Client: The target is a PqqD family protein from an Omnitrophica bacterium, possibly a single domain of it: MMMKKTMVLHKNPEMVTRVLGDETLLLPIYKRADEIKCIYSLNKVASEVWKMINSKRILSEIKKLILKKFDTTKKEVDKEMQKFLKDLRRIKAIK

The starting binder is a nanobody: QVQLVESGGGLVQAGGSLRLSCAASGSSVSNLYMGWYRQAPGKQREVVATSFHSGMTAYADSVKGRFTISRDNDKNTVDLQMNNLKPEDTADYYCRAIDFEGPEGGEDYWGQGTQVTVSS

The predicted pose of the binder on its target:
């Protein structure tokens, strides 16, 4: 899926966020007994991206905030953001 | 083609630790979705831990806090550190890799497995 600069991302409300120390966990709310029970752990940069998803910020704004907060390049942010958002979509953490 | 070789299995007493290692060849682990699965006698194979392409990790609820999946790009391995082992963790453990950029939109690779036995 091509990610547009103006795309707004939406968290799945059935994915609960828990912060335990330095670790950010995503916990699915399971509705069916046959669903795989997994707990997802986000690294430091991914945790910050997850915090910035609020159904209002466009993708380019999130990228700018990450560039301000971390010592990295626009090219690297574009690459790593694409990987992360694909993973979030695969686990249905975003819509 | 990607080949996966597991090592590190063995017999350990309850409460002990083991570290499993999965050595990959034919592709860099940085380009793969990597995971550990296990199969106990008479049961279906189940996911234990996954390391996503982005570095996000997932754990089965039963092992979170006890098991840690990690990548070593220099050694081209994906390891599973297993602490506070319980008899219920007794199983054959399999390394899995998925290359989503493969010819059919994804290629699925499995290792031969390594046996873990946890005595009570």
């Amino acid at each position: 899926m091509m990610m547009k600069k103006t795309m707004v991302l939406h968290k799945n409300p059935e994915m609960v966020t828990r912060v335990l120390g330095d670790e950010t966990l995503l916990l699915p709310i399971y509705k069916r007994a046959d669903e795989i029970k997994c707990i997802y752990s986000l690294n430091k940069v991914a945790s910050e991206v997850w915090k910035m998803i609020n159904s209002k910020r466009i993708l380019s704004e999130i990228k700018k905030l990450i560039l301000k907060k971390f010592d990295t390049t626009k090219k690297e942010v574009d690459k790593e953001m694409q990987k992360f958002l694909k993973d979030l979509r695969r686990i249905k953490a975003i819509k | 083609q990607v080949q996966l070789v597991e090592s590190g299995g063995g017999l350990v007493q309850a409460g002990g630790s083991l570290r499993l290692s999965c050595a990959a060849s034919g592709s860099s682990v940085s380009n793969l979705y990597m995971g550990w699965y296990r199969q106990a006698p008479g049961k279906q194979r189940e996911v234990v831990a996954t390391s996503f392409h982005s570095g996000m990790t997932a754990y089965a609820d039963s092992v979170k806090g006890r098991f840690t999946i990690s990548r070593d790009n220099d050694k081209n391995t994906v390891d599973l550190q297993m602490n506070n082992l319980k008899p219920e963790d007794t199983a054959d453990y399999y390394c899995r890799a998925i290359d989503f950029e493969g010819p059919e939109g994804g290629e699925d690779y499995w290792g031969q497995g390594t046996q873990v036995t946890v005595s009570s």

Where does it sit?

Consultant: Its CDR2 runs along the target's Ile39 to Ser41 strand and rests against a helix bearing Lys83, Phe84, Asp87, Arg90 and Ile91. CDR1 and CDR3 also reach that helix. Numbering is sequential along each chain, without an antibody scheme. All structures and outcomes here are computed, and none has been measured.

Client: Would Phe100Tyr, in CDR3, help or hurt the interaction?

Consultant: Help, by prediction. The ring still lies against the target's Arg90, and the added hydroxyl allows a hydrogen bond to it. This mutant becomes the best design so far, the reference and parent for what follows.

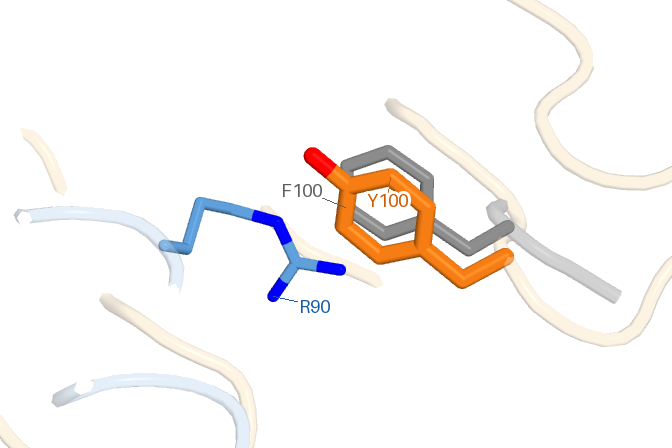
Phe100Tyr beside the target's Arg90, with the old side chain gray, the new one orange and target residues blue. These views use one predicted model apiece and draw its polar contacts as dashes; the text counts only contacts that most of the models share.

Client: What does Tyr59Trp, in CDR2, do to binding?

Consultant: It strengthens predicted binding and is kept. Either residue pairs its backbone with the target's Ile39, while the binder's Lys64 loses its touch on Ile39. These contacts don't explain the gain.

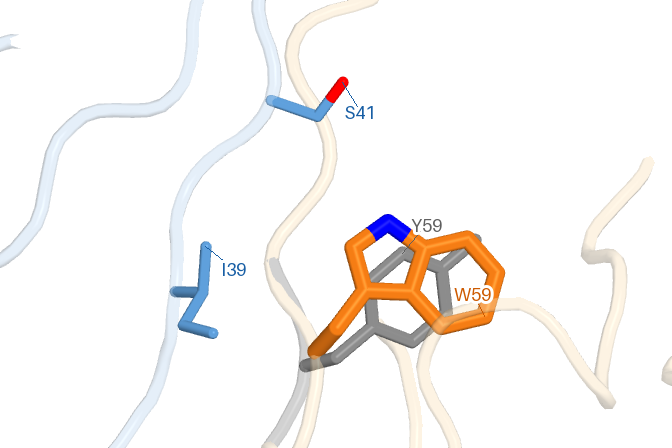
Tyr59Trp with the target's Ile39 and Ser41.

Client: Does Ala58Thr damage binding?

Consultant: It does; predicted binding suffers badly. Ala58 sits against the target's Tyr40, and with threonine the nanobody can't be placed reliably. A branch so near the backbone may crowd the paired strands.

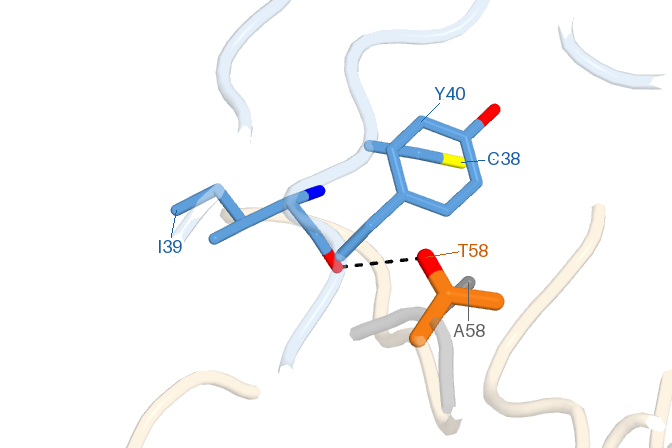
Ala58Thr with the target's Cys38, Ile39 and Tyr40.

Client: Is binding diminished in the Ser54Arg mutant?

Consultant: Yes, greatly, in the prediction. Ser54 of CDR2 nestles against the target's Lys83 and Phe84 and hydrogen-bonds to Asp87 through both backbone and side chain. Arginine trades all that for a salt bridge to Glu80 and brings positive charge near Lys83. The binder's His53 picks up bonds to Asp87, apparently too little compensation.

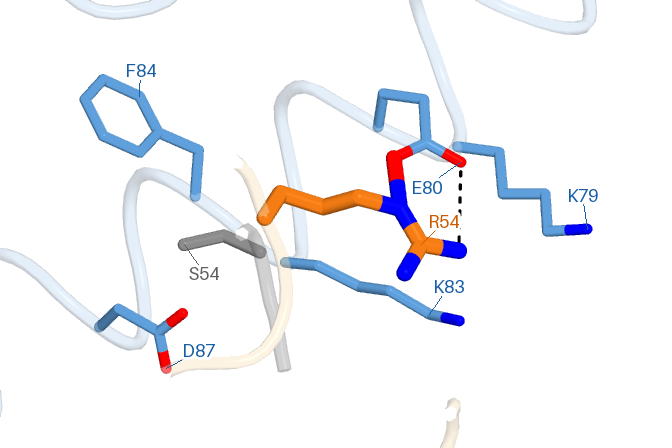
Ser54Arg with the target's Glu80, Lys83, Phe84 and Asp87.

Client: Would His53Lys with Met56Gln help or hurt?

Consultant: The pair is predicted to hurt severely. His53 leans on the target's Lys83, and Met56 on Leu42, Asp87 and Ile91. The mutant has no trustworthy bound arrangement, and this result alone can't divide the blame between the two CDR2 substitutions.

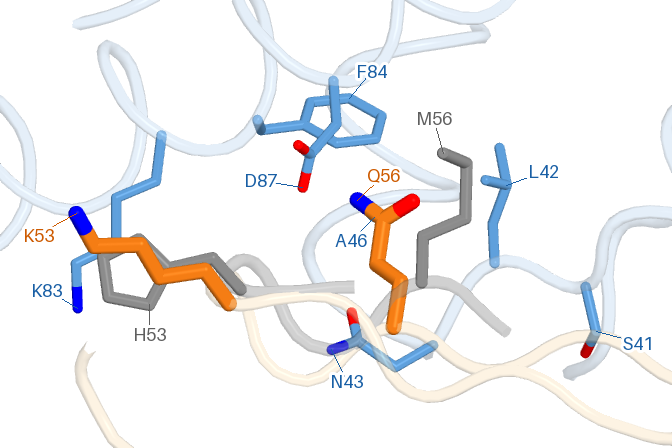
His53Lys and Met56Gln laid onto the earlier design's pose, near the target's Leu42, Lys83 and Asp87.

Client: What do Met56Gly and Ala58Ser do together?

Consultant: They weaken predicted binding sharply, leaving no dependable pose. Glycine removes the side chain that reaches the target's Leu42 and Ile91, while serine puts a hydroxyl beside Tyr40. Either could be responsible.

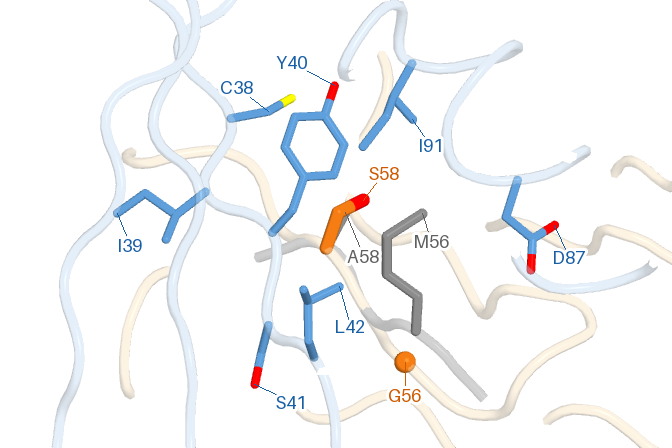
Met56Gly and Ala58Ser with the target's Tyr40, Leu42, Asp87 and Ile91.

Client: Does Met56Gln alone damage binding?

Consultant: It does; computed binding falls steeply, and the placement is again uncertain. Glutamine is about as long as methionine, but its polar amide probably suits the greasy Leu42 and Ile91 poorly. This substitution could by itself account for the loss seen alongside His53Lys.

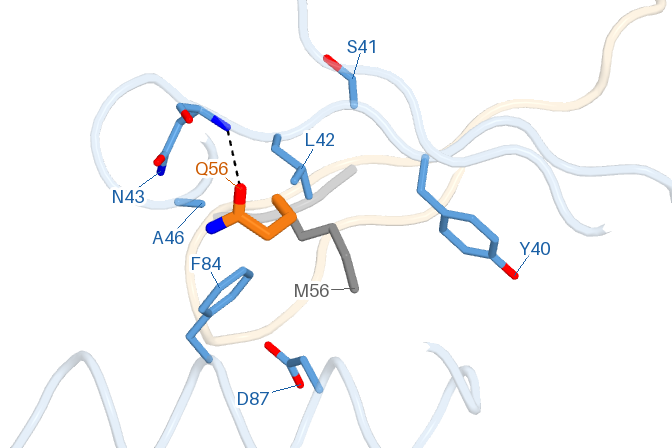
Met56Gln with the target's Tyr40, Leu42, Phe84 and Asp87.

Client: Is binding diminished with Ser54Asn?

Consultant: Yes, the predicted drop is large, and no convincing complex emerges. Asparagine can hydrogen-bond too, so I infer that the niche among the target's Lys83, Phe84 and Asp87 needs serine's small size as well as its polarity.

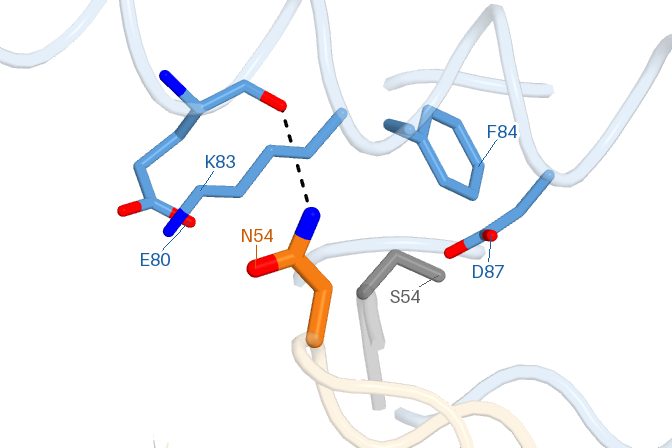
Ser54Asn with the target's Glu80, Lys83, Phe84 and Asp87.

Client: Would the reversion Tyr100Phe help or hurt?

Consultant: Hurt, by prediction, so tyrosine stays. In this comparison both rings simply rest on the target's Arg90, with no hydrogen bond from either. The preference for tyrosine holds in both directions, but that bond is an uncertain explanation.

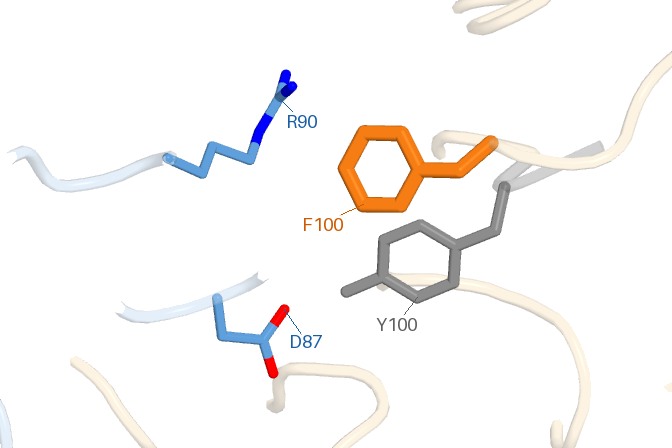
Tyr100Phe with the target's Asp87 and Arg90.

Client: What do Phe52Leu and Thr57Met, both in CDR2, do to binding?

Consultant: They weaken it greatly in the model. Phe52 spans the target's Tyr40, Asp87 and Ile91, whereas leucine reaches only Asp87. The binder's Met56 shifts from Asp87 toward Tyr40 and Phe84, and Met57 keeps the backbone bond to Ser41. Losing the ring is a plausible cause, though neither substitution is isolated.

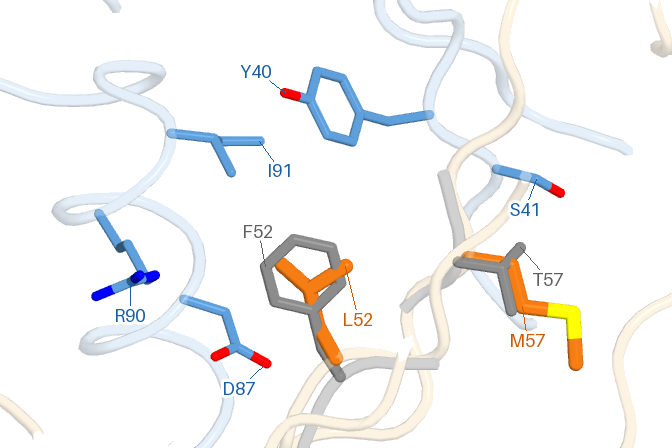
Phe52Leu and Thr57Met with the target's Tyr40, Ser41, Asp87 and Ile91.

Client: Does Thr57Gly damage binding?

Consultant: It does; expected binding suffers heavily, with no reliable docking. Thr57 bonds to the target's Ser41 through its backbone, which glycine could also do. But threonine favors an extended strand, and glycine's flexibility may undermine the pairing.

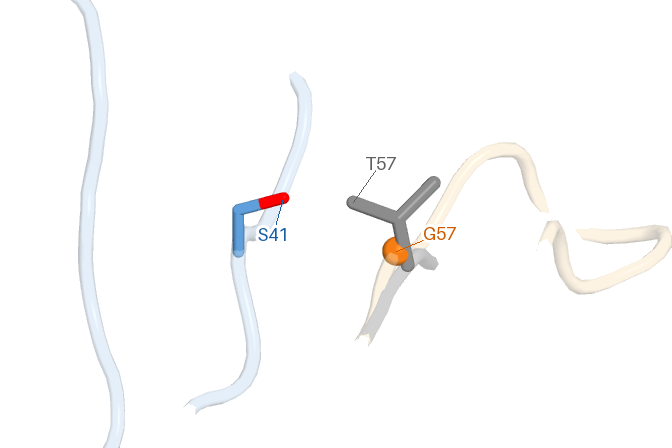
Thr57Gly with the target's Ser41.

Client: Is binding diminished in the mutant with His53Lys and Ala58Glu?

Consultant: No; it is predicted to be enhanced, making this the best design so far. Glu58 lies along the target's Cys38 and Tyr40 and hydrogen-bonds to Tyr40, while Lys53 only grazes Lys83 and Asp87. The binder's Tyr33, in CDR1, regains hydrogen bonds to Asp87 and Arg90 seen in the starting design, and Phe52 loses contact with Tyr40. Glutamate's reach may be the advantage, but the credit belongs to the pair.

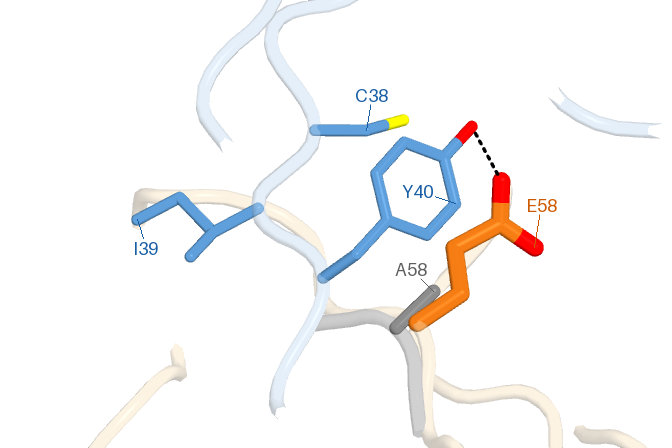
Ala58Glu with the target's Cys38, Ile39 and Tyr40.

Client: Would Tyr33His with Ser54Thr help or hurt?

Consultant: Hurt, according to the prediction. His33 keeps a hydrogen bond to the target's Asp87 but loses Arg90. Thr54 retains serine's packing and side-chain bond but loses the backbone bond to Asp87. The binder's Gly55 gains a backbone bond to Asn43, yet both substituted positions grip the helix less fully, and either may matter.

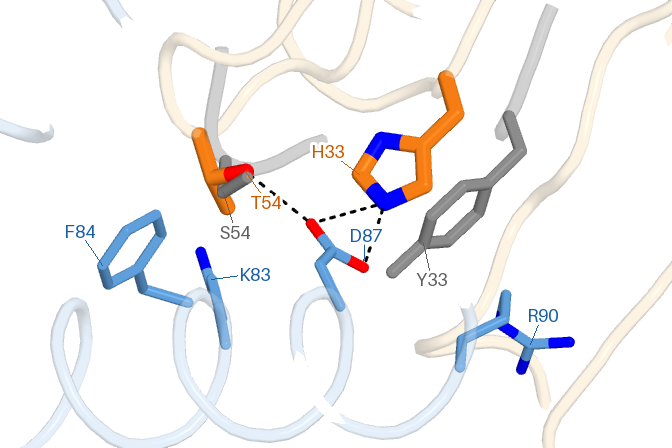
Tyr33His and Ser54Thr with the target's Lys83, Phe84, Asp87 and Arg90.

Client: What does Glu58Trp do to binding?

Consultant: It weakens predicted binding drastically. Glutamate's contacts with the target's Cys38 and Tyr40 give way to an unresolved pose. The rigid double ring is probably too bulky here.

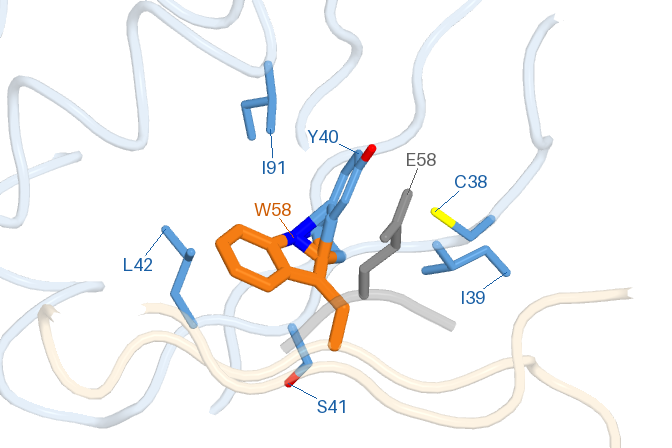
Glu58Trp with the target's Cys38, Tyr40, Leu42 and Ile91.

Client: Does Glu58Asp damage binding?

Consultant: It does; modelled binding suffers greatly, and no credible pose remains. The charge is unchanged, which points to shape. Aspartate is one carbon shorter, so its branched, polar end may crowd the strands instead of extending along the target's Tyr40.

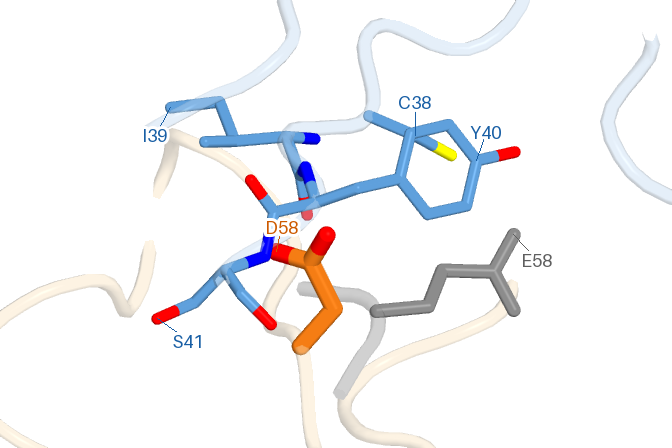
Glu58Asp laid onto the earlier design's pose, beside the target's Cys38 to Ser41.

Client: Is binding diminished by Glu58Gln with Pro103Asp?

Consultant: No; the prediction is that it is enhanced, and both are kept. Gln58 still lies on the target's Cys38 and Tyr40, without the hydrogen bond. In CDR3, Asp103 rests against Arg89, where proline had no consistent contact. Opposite charges may help, though no salt bridge appears.

Elsewhere, the binder's Val47 meets Ile36, Phe52 recovers Tyr40, and Tyr100 bonds to Asp87, while Tyr33 loses its bonds to Asp87 and Arg90. The two substitutions' contributions can't be separated.

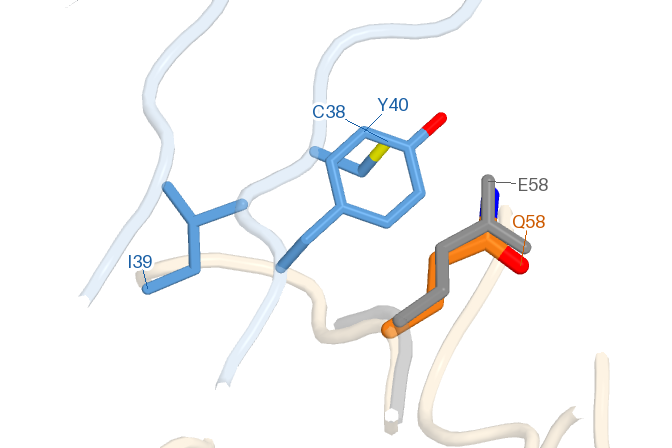
Glu58Gln with the target's Cys38, Ile39 and Tyr40.

Client: Which design is best overall?

Consultant: That last mutant, which has a confidently modelled interface and far better predicted binding than the start. It carries His53Lys, Ala58Gln, Tyr59Trp, Phe100Tyr and Pro103Asp: QVQLVESGGGLVQAGGSLRLSCAASGSSVSNLYMGWYRQAPGKQREVVATSFKSGMTQWADSVKGRFTISRDNDKNTVDLQMNNLKPEDTADYYCRAIDYEGDEGGEDYWGQGTQVTVSS

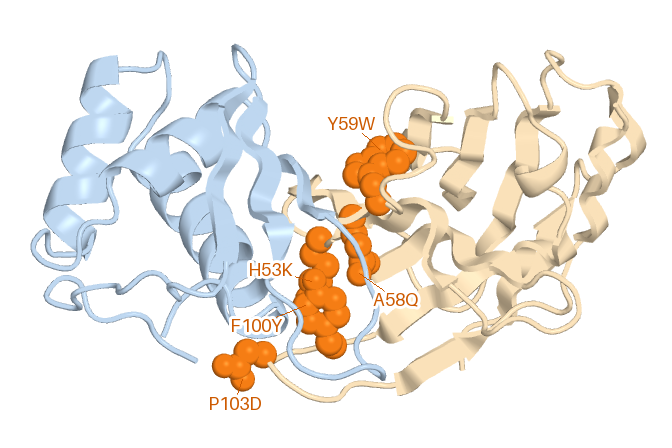
The final complex, with the target pale blue, the binder pale orange and side chains that differ from the start as orange spheres.

Client: So what does this target want from a binder?

Consultant: The predictions favor a CDR2 that pairs with the target's strand and packs closely against its helix. Binder positions 57 and 59 supply backbone bonds to Ser41 and Ile39, with threonine and tryptophan preferred among the residues tried. Small Ser54 holds Asp87, while hydrophobic Met56 and probably aromatic Phe52 cover the patch formed by Tyr40, Leu42 and Ile91.

Position 58 accepts alanine, but the better designs have a long, slender glutamate or glutamine along Cys38 and Tyr40. Around them, the binder's Lys64 forms a salt bridge to Glu23, Tyr100 engages Asp87 and Arg90, and Asp103 may help at Arg89.

The predictions argue against larger side chains at 54, glutamine at 56, glycine at 57, and bulky or short, branched residues at 58.